The target was a bacterial transcriptional regulator, or possibly one domain of it. The binder, an antibody Fv, sat against a site made up mainly of strands, with neighbouring helix and loop residues at its edges.

The target sequence: MLHPLSETLFSEYRRRALGLLLLRPENAYHVREIARLTGTPPGTLHKELSKLANVGILTRARNGNQVIYQADRTCPIFEELASIMRKTSGLADVLAQAL

The starting antibody: VH: QVQLQQSGAELMNPGASVKISCKSTGYTLSRYAMEWVKQRPGHGLEWMGEISLGFGLTNHNEKFKGKAIFTADASSNTAYMELSSLTSEDSAVYYCARIPVTGYYVMDYWGQGTLVTVSA VL: DVLMTQTPLSLPVSLGDQASISCRSSQTVDPKLDFNQLEWYLQKPGQSPKLLIYKTDIRESGVPDRVSGSGSGTDFTLKISRVEAEDLGVYYCFQRTLSPSTFGGGTKLEIK

Computed backbone of the complex, before any changes:
Amino acid sequence: MLHPLSETLFSEYRRRALGLLLLRPENAYHVREIARLTGTPPGTLHKELSKLANVGILTRARNGNQVIYQADRTCPIFEELASIMRKTSGLADVLAQAL
Amino acid sequence: QVQLQQSGAELMNPGASVKISCKSTGYTLSRYAMEWVKQRPGHGLEWMGEISLGFGLTNHNEKFKGKAIFTADASSNTAYMELSSLTSEDSAVYYCARIPVTGYYVMDYWGQGTLVTVSA
Amino acid sequence: DVLMTQTPLSLPVSLGDQASISCRSSQTVDPKLDFNQLEWYLQKPGQSPKLLIYKTDIRESGVPDRVSGSGSGTDFTLKISRVEAEDLGVYYCFQRTLSPSTFGGGTKLEIK
């Protein structure tokens, strides 16, 4: 179930990515892992992840021919964004889909 | 202000190994990747690979896998490249260049270069 | 590996001329937005390379408006509308989308 606040504030794919990455900031994921865990088409997902990294919400690095992403804890609004995801049940929705 | 300071020129015997340092100031290396670029006279620039400290990753141009090893020391804010089994083809200027892990993934600051000369 | 072919290899100009440098890739450099698709670097004599253009057409801070990049797919161009002495040196295109990342062979911009 999508929380009405988060559905209004974020696109579906951005919300799913943020819910996974900001609530598990210690983890770095390949794009295909994020796609699997969020149930998101990989083509659409790479656009969203790249935008988030370009503005400093995520960090990224090359790993062979793939890219890995992780939440950037030094983002000035990291705690605020993580709190929004937590309060709107973003992680619970993501985990339910992956399991 | 950001600066990458590389170690000085090296004159090496064939078959030896050399370790080039790239010391970063004005920023914390652990939030960046470091790429290495080779320049032989008359051959232009070659991308050798990179090390990303925050992710604990290295990536090699396959041509240099087994030739170059990338390491870094966060406490000294210094990246290293070790070249092994030196031949005359390894005579070149080697550059380090930093890569932001957020924002655009580009070589925004470069070291001054380290000349490695492998004697006959 | 993606081969990046630059033309011309040497580009003699008079100050104030327009200059145009071509970079062609052997495969489509389609960036998918994870990395910059095409970058340009300038190396002046005795200096390290410096970033000029990234993501095909975005100027790095401090790069003057007379320097511009364009292109897509396999064909990319760097243009300098009015060449000044500070523009002289060797220009390299660079693709980062496909591993290994590769440079073009370079184009030397020099005075006639």

Every structure and outcome here came from computation, and no affinity was measured. Residues are numbered sequentially along each chain, without an antibody numbering scheme. Each round tested a substitution on the best design so far, which I'll call the reference.

At the start, heavy-chain F55 lay across a broad patch of target strand, CDR-H3 hydrogen-bonded to the backbone of target A53 and R60, and both chains met target R62.

We begin in CDR-H2, where heavy-chain L57I likely made the antibody neither a tighter nor a looser binder. Leucine had rested against target N63 and I68, and isoleucine, equally large and nonpolar, did the same. The reference stayed.

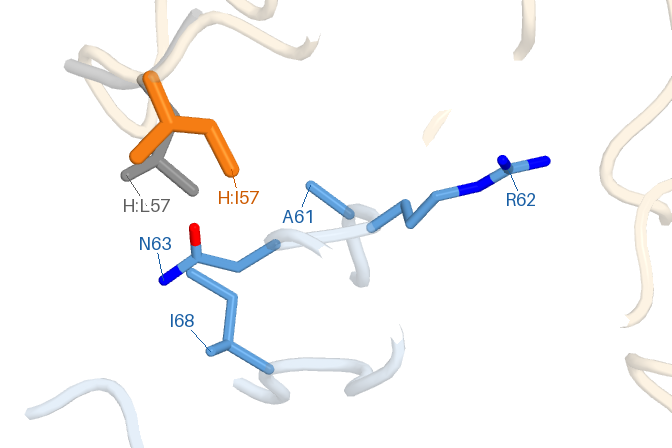
Heavy-chain L57I beside target N63 and I68, with the old side chain gray, the new one orange and target residues blue. Throughout, dashed lines are the polar contacts of just the one model drawn; some don't hold up in repeat predictions, and the text doesn't count them.

Light-chain F35W, in CDR-L1, did not alter the predicted association and was left behind. The larger ring kept target V67 but traded R62 for R60, while heavy-chain Y105 reached target R60 and A61. The rearrangement apparently brought no net benefit.

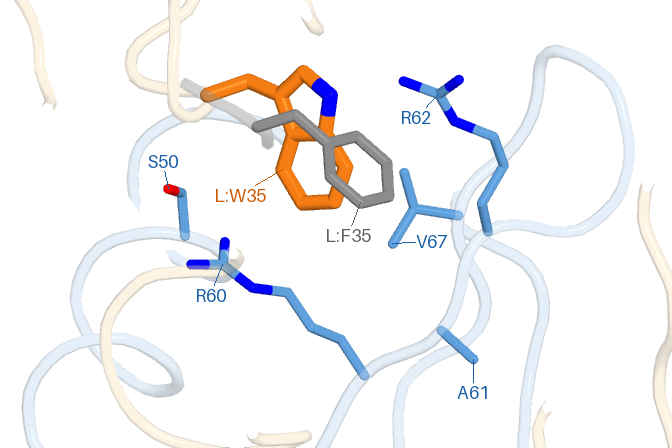
Light-chain F35W with target R60, R62 and V67.

With heavy-chain V101L, in CDR-H3, contact with the target was expected to strengthen, and this became the reference. Leucine kept the backbone hydrogen bond to target R60 but gave up valine's packing on T59, while heavy-chain Y105 gained target A61. Leucine may have suited the loop's shape better, though the contacts alone don't explain the gain.

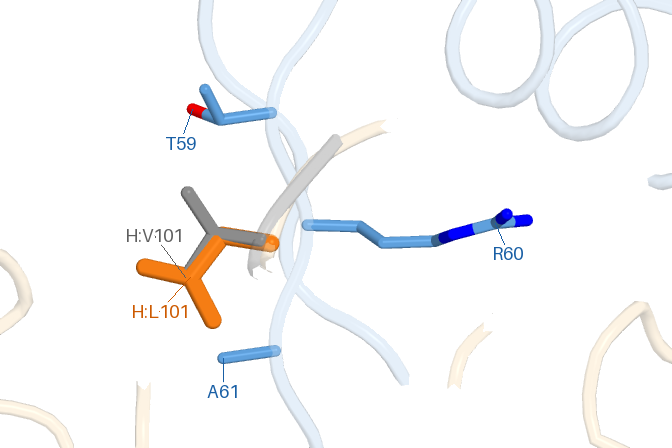
Heavy-chain V101L alongside target T59, R60 and A61.

Heavy-chain L57I, tried on this new reference, again likely left binding neither tighter nor looser. Leucine here touched only target N63, and isoleucine recovered I68, but the substitution was not kept.

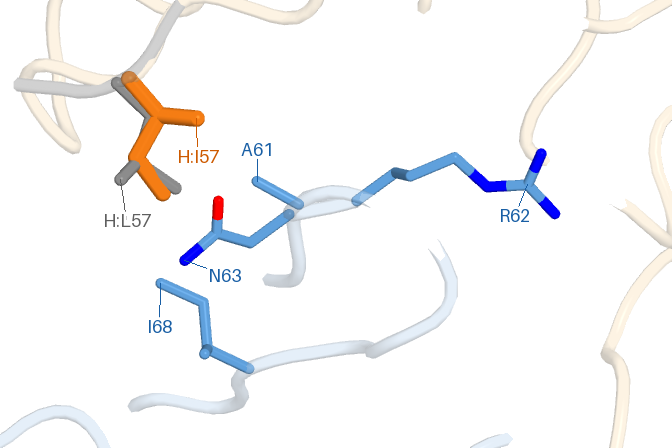
Heavy-chain L57I near target R62, N63 and I68.

In the next round, heavy-chain F55Y left the modelled association unchanged and was not adopted. The CDR-H2 phenylalanine had covered target A28, T59, R60, A61, I68 and Q70. Tyrosine hydrogen-bonded to T59 and let go of Q70, but its ring covered much the same ground, which was probably what mattered.

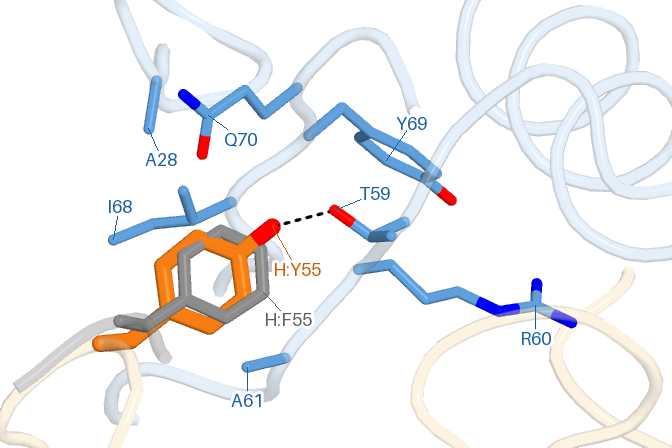
Heavy-chain F55Y against target A28, T59, A61, I68 and Q70.

With light-chain F35D, contact was predicted to persist unchanged, so the reference held. The ring's packing on target R62 and V67 disappeared, and aspartate only grazed target S50. Since both a larger ring and a small acid were tolerated, this position seemed to carry little of the interface.

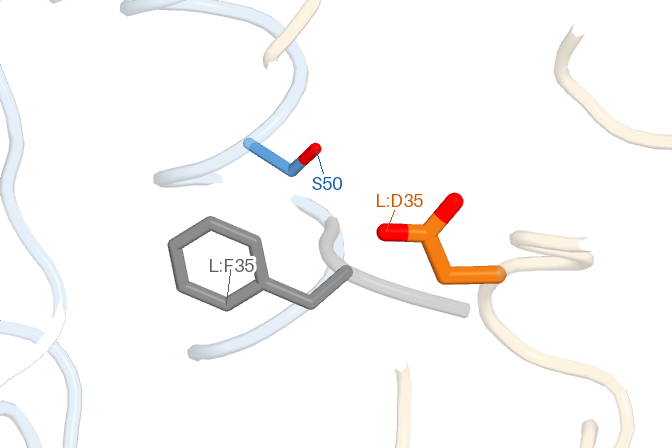
Light-chain F35D near target S50, with the old binder laid onto the new pose.

Heavy-chain S52M, in CDR-H2, likely made a looser binder and was dropped. Serine had hardly reached target A61, and methionine pressed against it. But heavy-chain N59 lost its packing on target R62, and heavy-chain T102 lost hydrogen bonds to the backbone of target A53 and L58. I'd infer that the extra bulk nudged the neighbouring loops out of place.

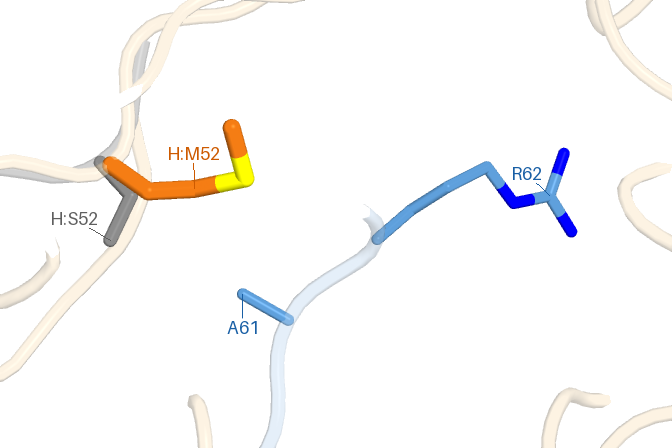
Heavy-chain S52M next to target A61 and R62.

Light-chain S99D, in CDR-L3, made no difference to the computed association and was set aside. Serine had brushed target R62, G64 and N65. Aspartate formed a salt bridge with R62, and heavy-chain W47 also met that arginine. Light-chain R96 came close to it too, and repulsion between the positive charges may have offset the benefit.

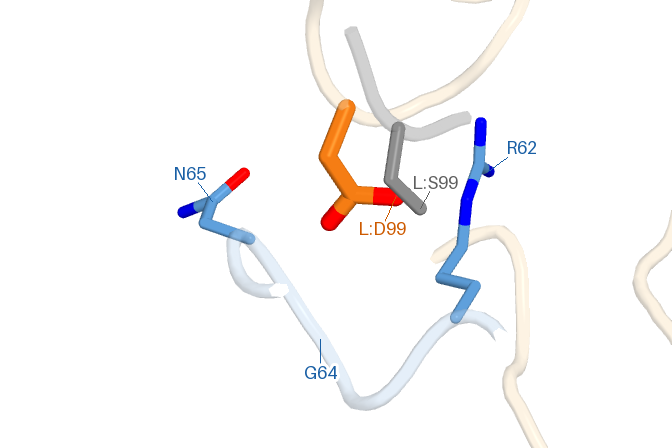
Light-chain S99D with target R62, G64 and N65.

With heavy-chain L101S, contact was expected to weaken, so leucine stayed. Serine only skimmed target L58, T59 and R60. The backbone hydrogen bond to R60 vanished, as did the one from heavy-chain T102 to target A53. A small polar side chain perhaps supported CDR-H3 less well against the strand.

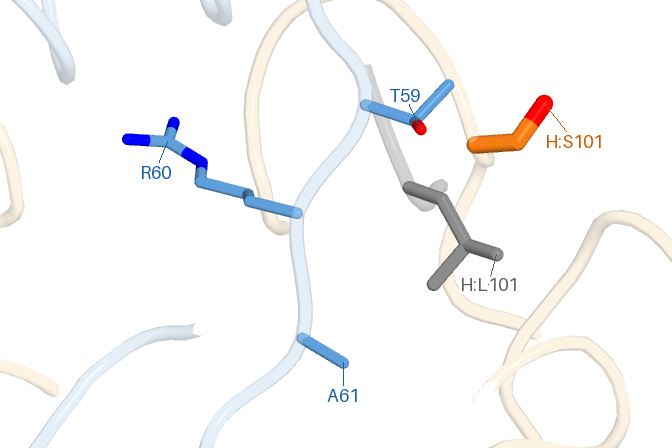
Heavy-chain L101S beside target T59, R60 and A61.

Heavy-chain F55W likely bound neither more nor less tightly than the reference, which remained in place. Tryptophan covered phenylalanine's whole patch plus target Y69. Heavy-chain T102 gained hydrogen bonds to target T59 and D72 but lost the one to A53. So this surface accepted all three rings without an evident preference.

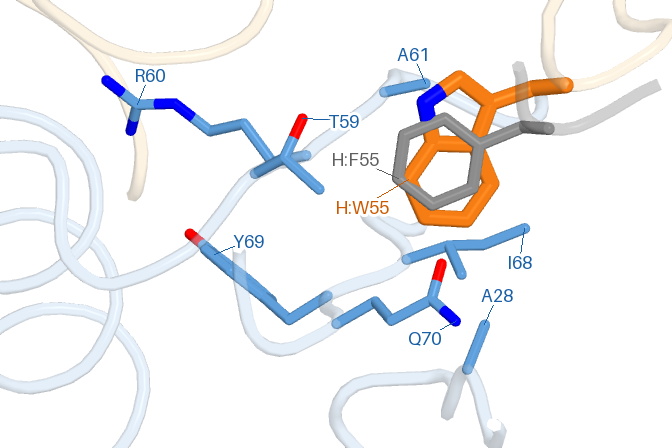
Heavy-chain F55W over target A28, T59, I68, Y69 and Q70.

Light-chain L33S, in CDR-L1, strengthened the predicted association and became the reference. Leucine had leaned on target H46, whereas serine made only a glancing contact with target S50. Its neighbour, light-chain D34, now hydrogen-bonded to target H46 and, through backbone, to R60, and packed against V67. Removing bulk plausibly let the aspartate settle against these polar partners.

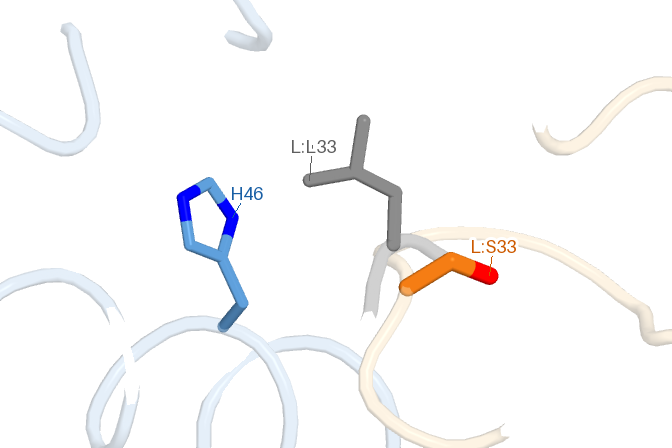
Light-chain L33S near target H46.

With light-chain S99M, contact was expected to stay as it was, and the substitution went no further. Methionine lay against target R62, which serine had scarcely touched, but light-chain R96 again drew near that arginine. Neither added charge nor added packing had paid off here.

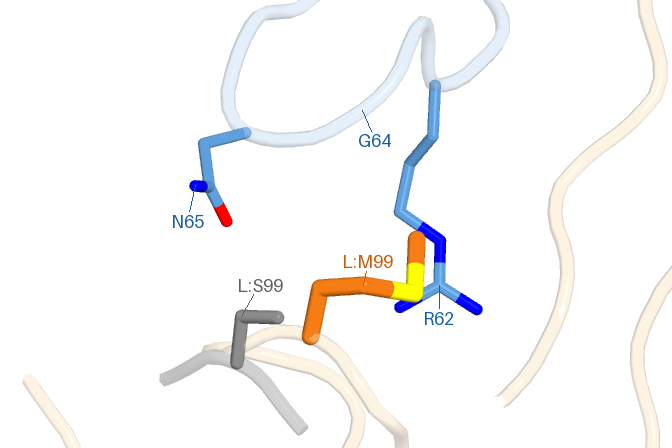
Light-chain S99M beside target R62, G64 and N65.

Heavy-chain L57Q likely loosened binding and was discarded. Glutamine hydrogen-bonded to target N63 and the backbone of R62, but lacked leucine's contact with I68. Meanwhile heavy-chain T102 lost its bonds to target A53 and L58, and light-chain D34 its bond to target H46. Satisfying the amide may have shifted the pose, where nonpolar leucine and isoleucine had both sat comfortably.

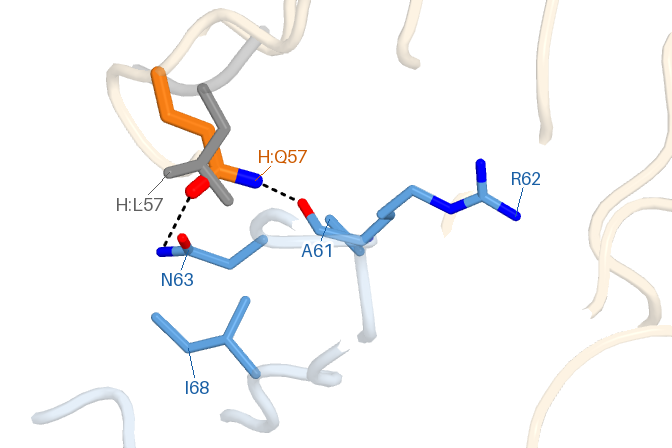
Heavy-chain L57Q with target R62, N63 and I68.

Heavy-chain R31T, in CDR-H1, weakened the modelled association, so arginine stayed. It had formed a salt bridge with target D72, and both hydrogen-bonded to and packed against T74. Threonine, short and uncharged, kept no lasting contact, which probably explains the loss.

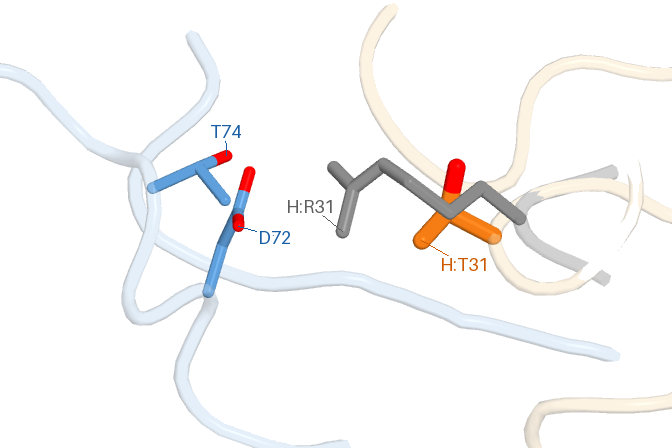
Heavy-chain R31T facing target D72 and T74.

With light-chain S101D, in CDR-L3, contact was predicted to strengthen, and this became the reference. Serine's hydrogen bond to target R62 gave way to a salt bridge, and heavy-chain E35 and E50 formed salt bridges with the same arginine. That acidic cluster apparently outweighed the approach of light-chain R96 and some lost packing on target T59, R60 and Y69.

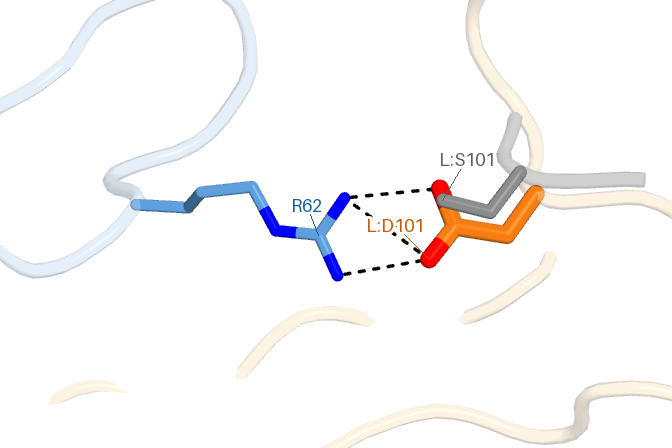
Light-chain S101D with target R62.

That made the best design heavy-chain V101L + light-chain L33S + light-chain S101D. It was predicted to bind far better than the starting antibody, although its modelled interface was only moderately confident.

The final sequence: VH: QVQLQQSGAELMNPGASVKISCKSTGYTLSRYAMEWVKQRPGHGLEWMGEISLGFGLTNHNEKFKGKAIFTADASSNTAYMELSSLTSEDSAVYYCARIPLTGYYVMDYWGQGTLVTVSA VL: DVLMTQTPLSLPVSLGDQASISCRSSQTVDPKSDFNQLEWYLQKPGQSPKLLIYKTDIRESGVPDRVSGSGSGTDFTLKISRVEAEDLGVYYCFQRTLSPDTFGGGTKLEIK

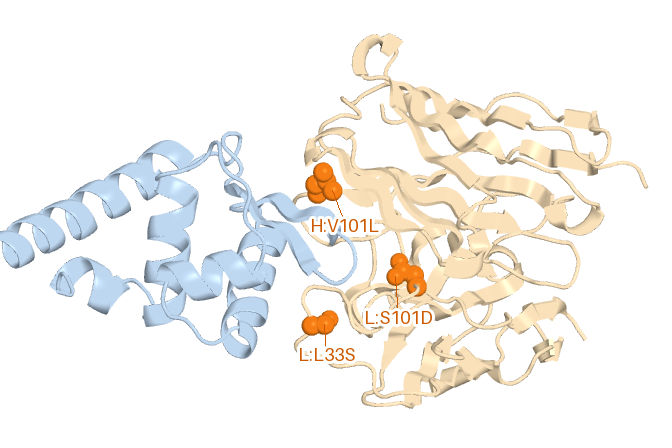
The whole final complex, with the target pale blue, the antibody pale orange and side chains that differ from the start as orange spheres.

So what did this target want? The predictions favored acids around target R62, with aspartate at light-chain 101 joining heavy-chain E35 and E50. An acid at light-chain 99 brought no gain, so placement mattered. They also favored a long, positive side chain at heavy-chain 31, reaching target D72 and T74.

Along the target's strands, they favored a nonpolar residue at heavy-chain 57 and accepted any of the aromatic rings tried at heavy-chain 55. Leucine did best at heavy-chain 101, with CDR-H3 hydrogen-bonded to the backbone of target A53, L58 and R60. A small residue at light-chain 33 seemed to let light-chain D34 reach target H46, while light-chain 35 was forgiving.

The predictions argued against bulk at heavy-chain 52, polar replacements at heavy-chain 57 and 101, and losing the arginine at heavy-chain 31. They gave little reward to new local contacts that came at the expense of CDR-H3's hydrogen bonds to the target's backbone.